A lone tryptophan, set among leucines and charged residues on a long helix, marks the binding site studied on an ArsR/SmtB family transcription factor from Thalassospira. The binder was a 66-residue miniprotein that laid two helices against this target.

Target sequence: MPYHSNPLDLAFHALSDPTRRAVVSRLANGEASVSDLAAPFNMALPSFTQHLKVLEECGLIASEKRGRSRWCQLVPERFNEAAVWMEAERRRWIERLDRLELHLDHKDEEDGRHEKSD

Starting binder sequence: SSEELAEIIDYIFRYARLFRAARSLFARLERILRAAERRGDRREWDRARSLVRRLKEMLRSFPEAQ

Here is the predicted structure of the unmutated complex.
Amino acid sequence: MPYHSNPLDLAFHALSDPTRRAVVSRLANGEASVSDLAAPFNMALPSFTQHLKVLEECGLIASEKRGRSRWCQLVPERFNEAAVWMEAERRRWIERLDRLELHLDHKDEEDGRHEKSD
Amino acid sequence: SSEELAEIIDYIFRYARLFRAARSLFARLERILRAAERRGDRREWDRARSLVRRLKEMLRSFPEAQ
């Protein structure tokens, strides 16, 4: 499946903001209109809809117009995909760090032998 | 299913926090390694080793922490 150049970075950026996390948590209970989603927040509607745009661009939510209203819902498959990717990335980071640690241990042994005194 | 989705969302939220912290530490590690290569200072190599261990511990303890 084609992905954005780094879907994990996009999803992590999208979910780094407490407003966007609150929106996702609300939509976990079912779809809602933009008006309903915005109601708990004390911000101008254009500012709020920018948050929704970020979530939509990374594919975590989808929206559609129904007359003058816009309705949003989670894309559950994207959350499942993100979780799989996150676990794989965590394992890759551990592997990279293991290799780096071996390199650093070898480097330290070399420096210790050449220095002889300390 | 709704409970299952909520659990996945919670996992993703916790992982997003981990990712931001890890990315910051990886950037710091890269800078320390470059300095160590230039100067050959044992202190810089020791800092790099400590940071590698800290990162490994942080990544390995997730998601066991919750």

Every structure and every effect on binding described here came from computational prediction, and none was measured. Initially, the binder's first helix ran from target Phe79 and Val24 past Phe12 to that tryptophan, Trp93. Its second helix followed the target from Arg90 to Asp108. Each round made substitutions in the baseline, the best binder up to that point.

Round 1 changed tyrosine 15 to tryptophan, and the ranking was essentially unchanged. The larger ring still lay against target Phe12, Met86 and Arg90, but lost the tyrosine's hydrogen bonds to the backbone of the latter two. Those bonds appeared dispensable, and the baseline stayed.

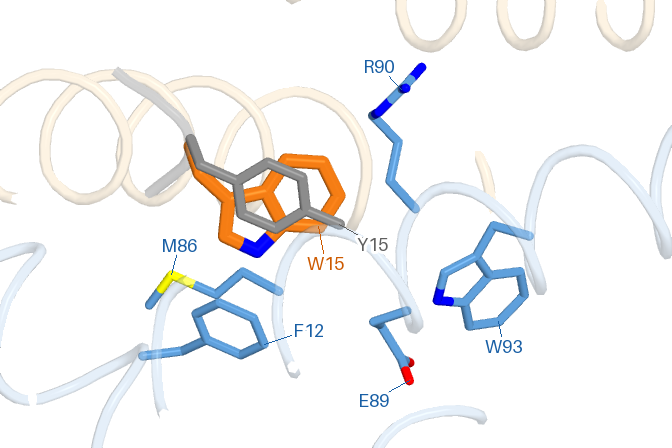
Tyrosine 15 to tryptophan, with the old side chain in gray, the new one in orange, and target residues including Phe12, Met86 and Arg90 in blue. Dashes in these pictures mark polar contacts in a single prediction; the text follows the consensus of the predictions, so the two can differ.

Round 2 combined leucine 29 to tyrosine, valine 52 to phenylalanine and lysine 56 to glutamate. The calculation strongly disfavored the variant, which was discarded, and could not place it reliably on the target. Val52 had nestled against target Leu97, Leu100 and Glu101, while Lys56 had paired with Asp98 and Glu101. Crowding and charge repulsion were both plausible, but neither was isolated.

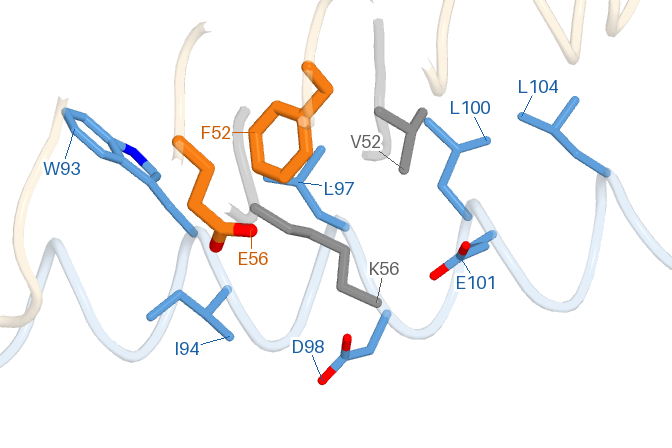
Valine 52 to phenylalanine and lysine 56 to glutamate, laid onto the earlier design's pose near target Leu97, Asp98, Leu100 and Glu101.

Round 3 made isoleucine 12 to valine, phenylalanine 13 to methionine and alanine 48 to isoleucine, and ranked lower, so it was dropped. Val12 kept its target partners and added Ala82, and Ile48 still met Leu104. Met13 no longer reached target Leu15, a loss of hydrophobic packing that may have contributed.

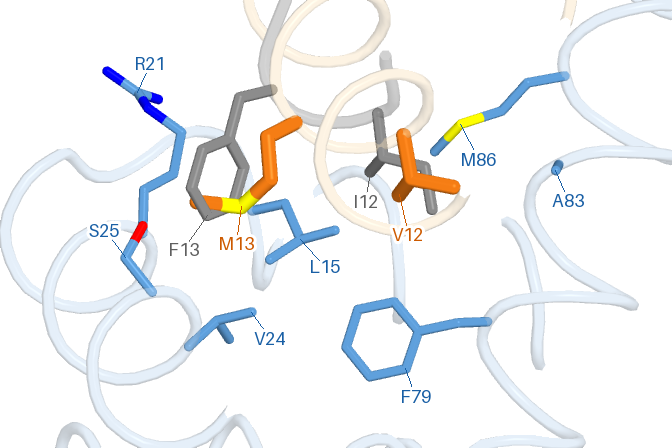
Isoleucine 12 to valine and phenylalanine 13 to methionine, with target Leu15, Arg21, Val24, Phe79, Ala83 and Met86.

In round 4, arginine 20 to lysine scored level with the baseline and was not kept. Arginine had rested on target Ser16, which lysine only grazed, suggesting that this contact mattered little.

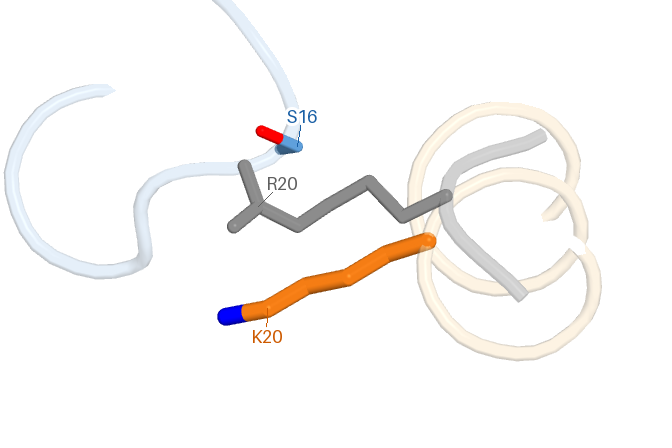
Arginine 20 to lysine beside target Ser16.

Round 5 tested leucine 59 to phenylalanine, which was superior by the score and became the baseline. Both residues packed against target Arg90, Trp93 and Ile94, and both made a backbone hydrogen bond to Arg90. Since the partners were the same, the gain may have come from the broad aromatic ring covering them more fully.

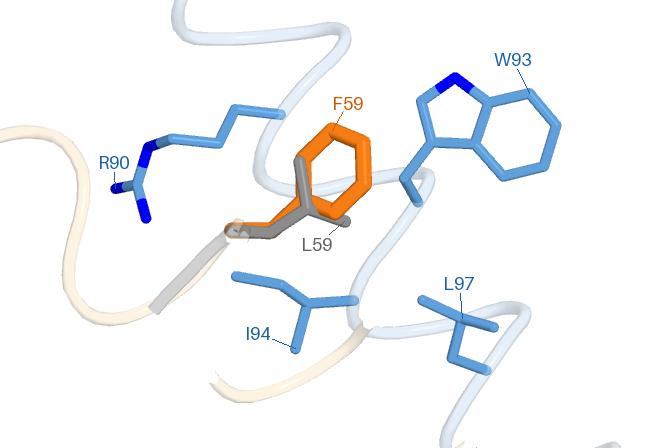
Leucine 59 to phenylalanine among target Arg90, Trp93, Ile94 and Leu97.

With isoleucine 9 to valine in round 6, the binder was more likely to bind, by the model, and the substitution was carried forward. Valine, one carbon smaller, retained target Val24 and Phe79, while binder Leu5 lost touch with Phe79. An easier fit was possible, but the contacts did not explain the gain.

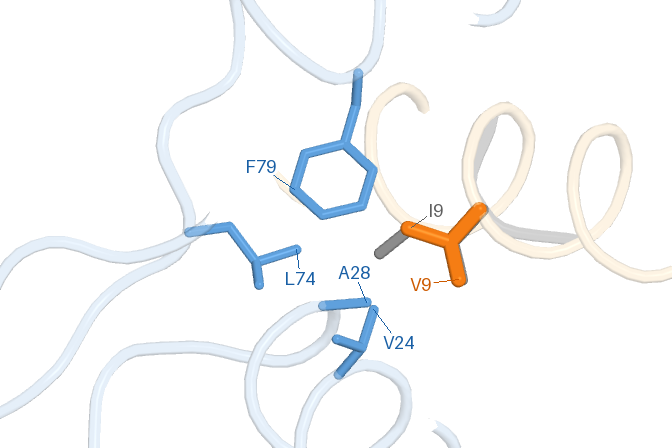
Isoleucine 9 to valine near target Val24, Ala28, Leu74 and Phe79.

Round 7, tyrosine 11 to leucine, ranked about the same and left the baseline in place. Tyrosine had touched target Ala83 and hydrogen-bonded to Glu87, whereas leucine made no lasting contact. Binder Tyr15 took up a hydrogen bond to Glu87, perhaps compensating.

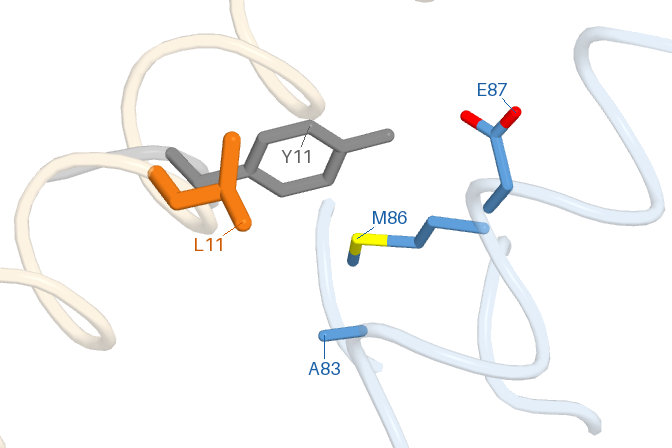
Tyrosine 11 to leucine near target Ala83, Met86 and Glu87.

Round 8 introduced arginine 49 to glutamate, phenylalanine 59 to methionine and arginine 60 to phenylalanine. This set was far inferior by the score and was rejected. Arg49 had leaned on target Leu104, and its replacement put a negative charge beside Asp105 and Asp108. Met59 lost packing against Arg90 and Trp93, and Phe60 gave up both Ile94 and the salt bridge to Asp98. Any of these could have been costly.

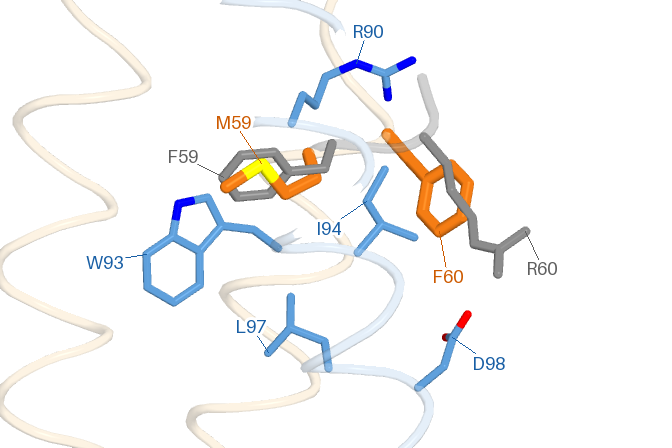
Phenylalanine 59 to methionine and arginine 60 to phenylalanine, with target Arg90, Trp93, Ile94 and Asp98.

Round 9 joined arginine 42 to asparagine and aspartate 46 to glutamate with phenylalanine 59 to methionine, ranked worse and was set aside. Positions 42 and 46 had lacked stable contacts in the baseline. Asn42 only brushed the target's acidic end, while Glu46 approached the like charge of Asp108. Met59 again missed Trp93, consistent with a preference for the ring, although repulsion could also have contributed.

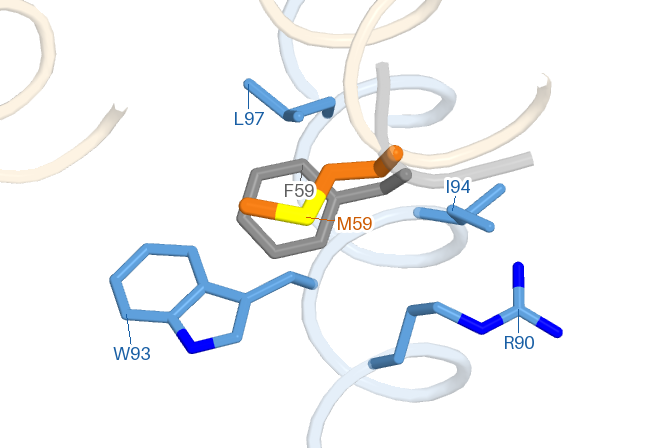
Phenylalanine 59 to methionine among target Arg90, Trp93, Ile94 and Leu97.

The calculation was indifferent to isoleucine 8 to valine in round 10, and isoleucine stayed. Both side chains touched target Phe79, so the extra carbon seemed unnecessary.

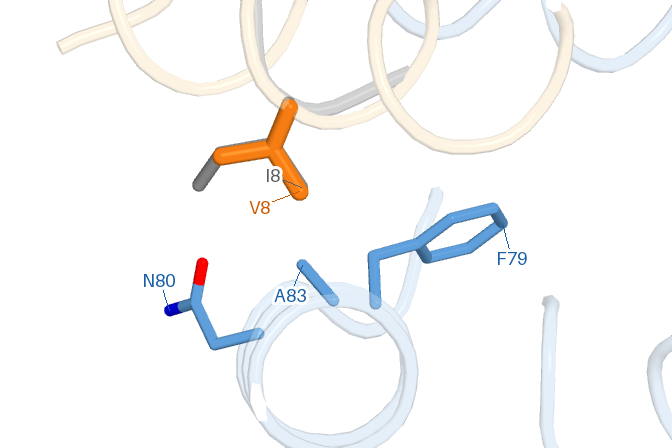
Isoleucine 8 to valine near target Phe79, Asn80 and Ala83.

In round 11, leucine 29 to tryptophan made the design less likely to bind, by the model, and was not adopted. Leucine had scarcely reached target Leu100, and tryptophan packed against it. The added contact did not account for the decline, though the bulky ring may have disturbed the binder's own helix packing.

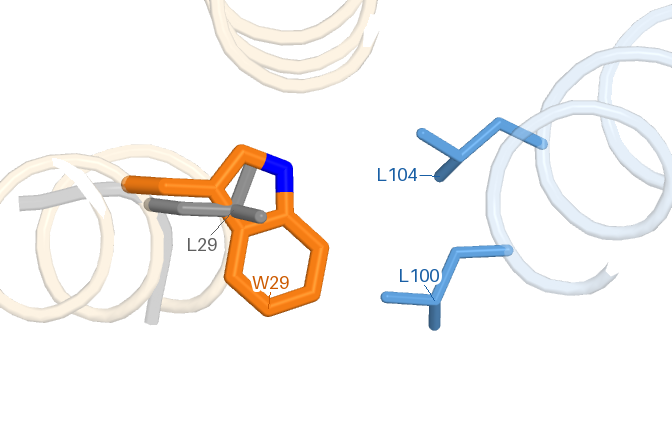
Leucine 29 to tryptophan beside target Leu100 and Leu104.

Round 12 tried tyrosine 15 to phenylalanine, with no appreciable change in rank or any change of baseline. The ring kept target Met86 and Arg90 and added Phe12 and Glu89. Together with round 1, this suggested that several aromatic residues served equally well and that the hydroxyl was optional.

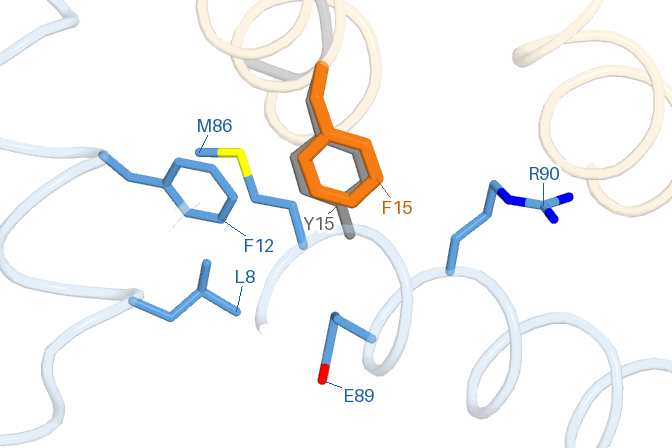
Tyrosine 15 to phenylalanine, with target Phe12, Met86, Glu89 and Arg90.

Round 13 repeated tyrosine 15 to phenylalanine alongside leucine 33 to arginine and phenylalanine 59 to asparagine. It ranked far lower and was abandoned. Phe15 packed much as it had when neutral on its own, which pointed toward the other substitutions. Arg33 kept leucine's contact with target Leu100 but brought a charge to that nonpolar residue. The small, polar Asn59 hydrogen-bonded to Arg90 yet lost Trp93, and neighboring binder Arg60 lost target Ile94 and Asp98.

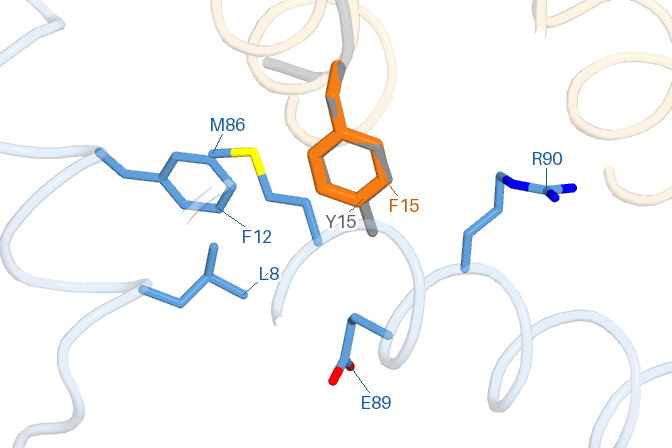
Tyrosine 15 to phenylalanine in the combined variant, near target Phe12, Met86 and Arg90.

Round 14 comprised isoleucine 8 to alanine, phenylalanine 19 to methionine and arginine 42 to lysine. The model rated it about as likely to bind as the baseline, which was retained. Ala8 still touched target Phe79, Met19 traded Phe12 for a faint contact with Trp93, and Lys42 gained a salt bridge to Asp108. Small gains and losses may have cancelled.

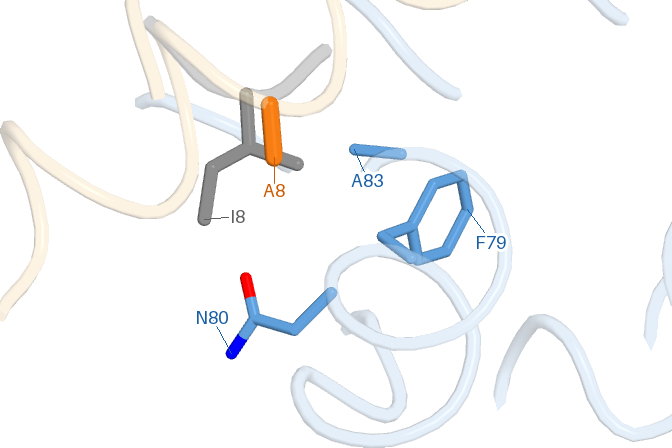
Isoleucine 8 to alanine near target Phe79, Asn80 and Ala83.

Isoleucine 12 to tyrosine, in round 15, was heavily disfavored by the calculation and went no further. Isoleucine had sat against target Phe79, Ala83 and Met86. Tyrosine kept only Met86 of these, reaching instead to Ala11, Leu15 and Ala82 and hydrogen-bonding to the Ala11 backbone. The ring apparently did not fit the original niche, and its new contacts did not compensate.

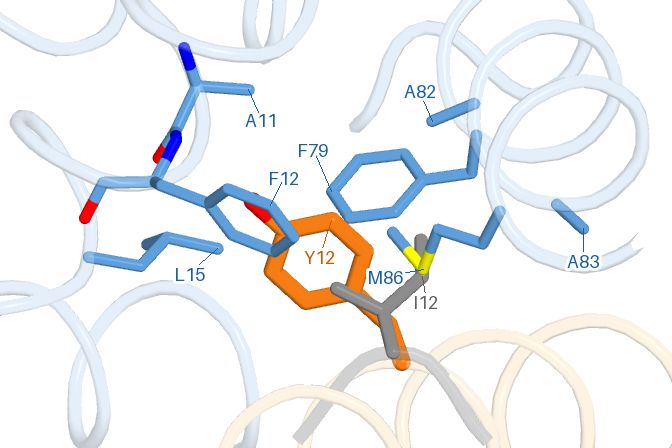
Isoleucine 12 to tyrosine, with target Ala11, Leu15, Phe79, Ala82, Ala83 and Met86.

Round 16 changed arginine 53 to lysine, which was comparable by the score and was not retained. The salt bridge to target Glu101 faded to a marginal contact. It may have been expendable because binder Lys56 also paired with that glutamate.

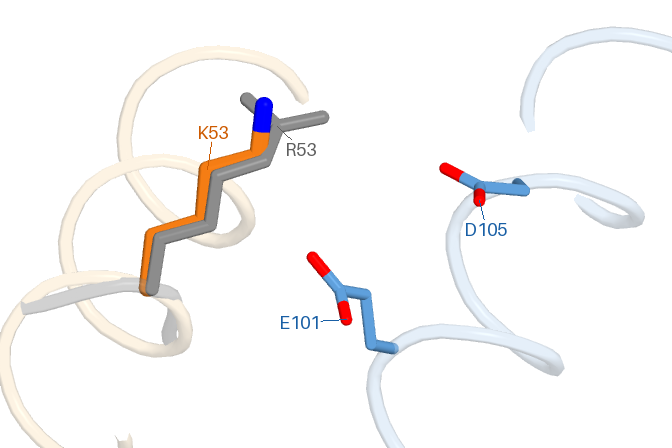
Arginine 53 to lysine near target Glu101 and Asp105.

In round 17, isoleucine 12 to phenylalanine ranked much worse and was rejected. The ring kept target Phe79 and Met86 but, like tyrosine, exchanged Ala83 for Ala82. Because phenylalanine has no hydroxyl, ring size or shape was the likelier cause of both declines.

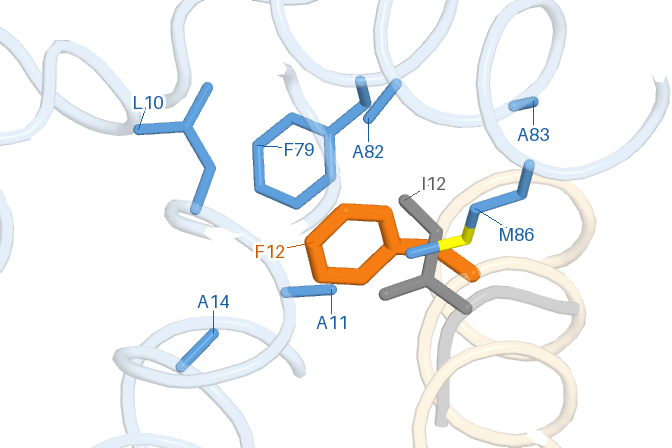
Isoleucine 12 to phenylalanine among target Phe79, Ala82, Ala83 and Met86.

Round 18 brought together alanine 16 to methionine, phenylalanine 19 to leucine and glutamate 57 to serine. The variant ranked higher and became the baseline. Alanine had hardly touched target Phe12, whereas the longer, flexible methionine packed against both Phe12 and Leu15. Leu19 preserved its predecessor's contact with Phe12, position 57 stayed clear of the target, and binder Tyr15 gained a hydrogen bond to Glu89. Fuller hydrophobic packing was a plausible explanation, but no substitution could be credited individually.

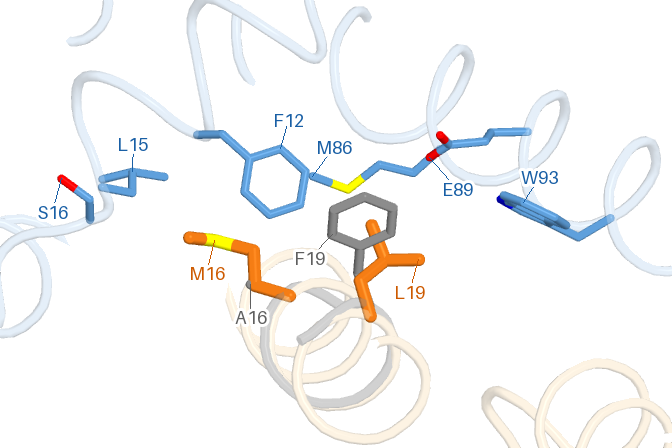
Alanine 16 to methionine and phenylalanine 19 to leucine, with target Phe12, Leu15, Met86 and Trp93.

That design was the best overall, carrying Val9, Met16, Leu19, Ser57 and Phe59. It ranked far higher than the starting binder, and its interface was predicted with confidence.

Final binder sequence: SSEELAEIVDYIFRYMRLLRAARSLFARLERILRAAERRGDRREWDRARSLVRRLKSMFRSFPEAQ

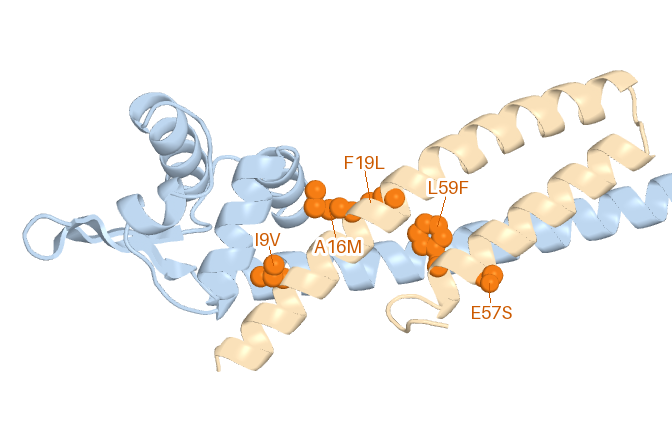
The final complex, with the target in pale blue, the binder in pale orange and the side chains that differ from the start as orange spheres.

On the binder's first helix, the predictions favored nonpolar side chains of well-matched size: valine at 9 against target Val24 and Phe79, and isoleucine at 12 against Phe79, Ala83 and Met86. The best design covered the target's Phe12 and Leu15 patch with Phe13, Met16 and Leu19, although these were tested only in combinations. Position 15 accepted all three aromatic residues tried against target Met86 and Arg90, and positions 8, 11, 20 and 53 tolerated the single substitutions made there.

On the second helix, the predictions favored phenylalanine at 59 against target Arg90, Trp93 and Ile94. Binder Val52 and Leu55, with Phe26 and Leu33 from the first helix, continued the nonpolar cover over target Trp93, Leu97 and Leu100. Positive residues at 49, 56 and 60 complemented the target's acidic Asp98, Glu101, Asp105 and Asp108. The clearest substitutions to avoid were aromatic rings at 12 and, less severely, tryptophan at 29. On the weaker evidence of combined substitutions, the predictions also argued against methionine or asparagine at 59 and against removing or reversing the positive charges at 49, 56 and 60.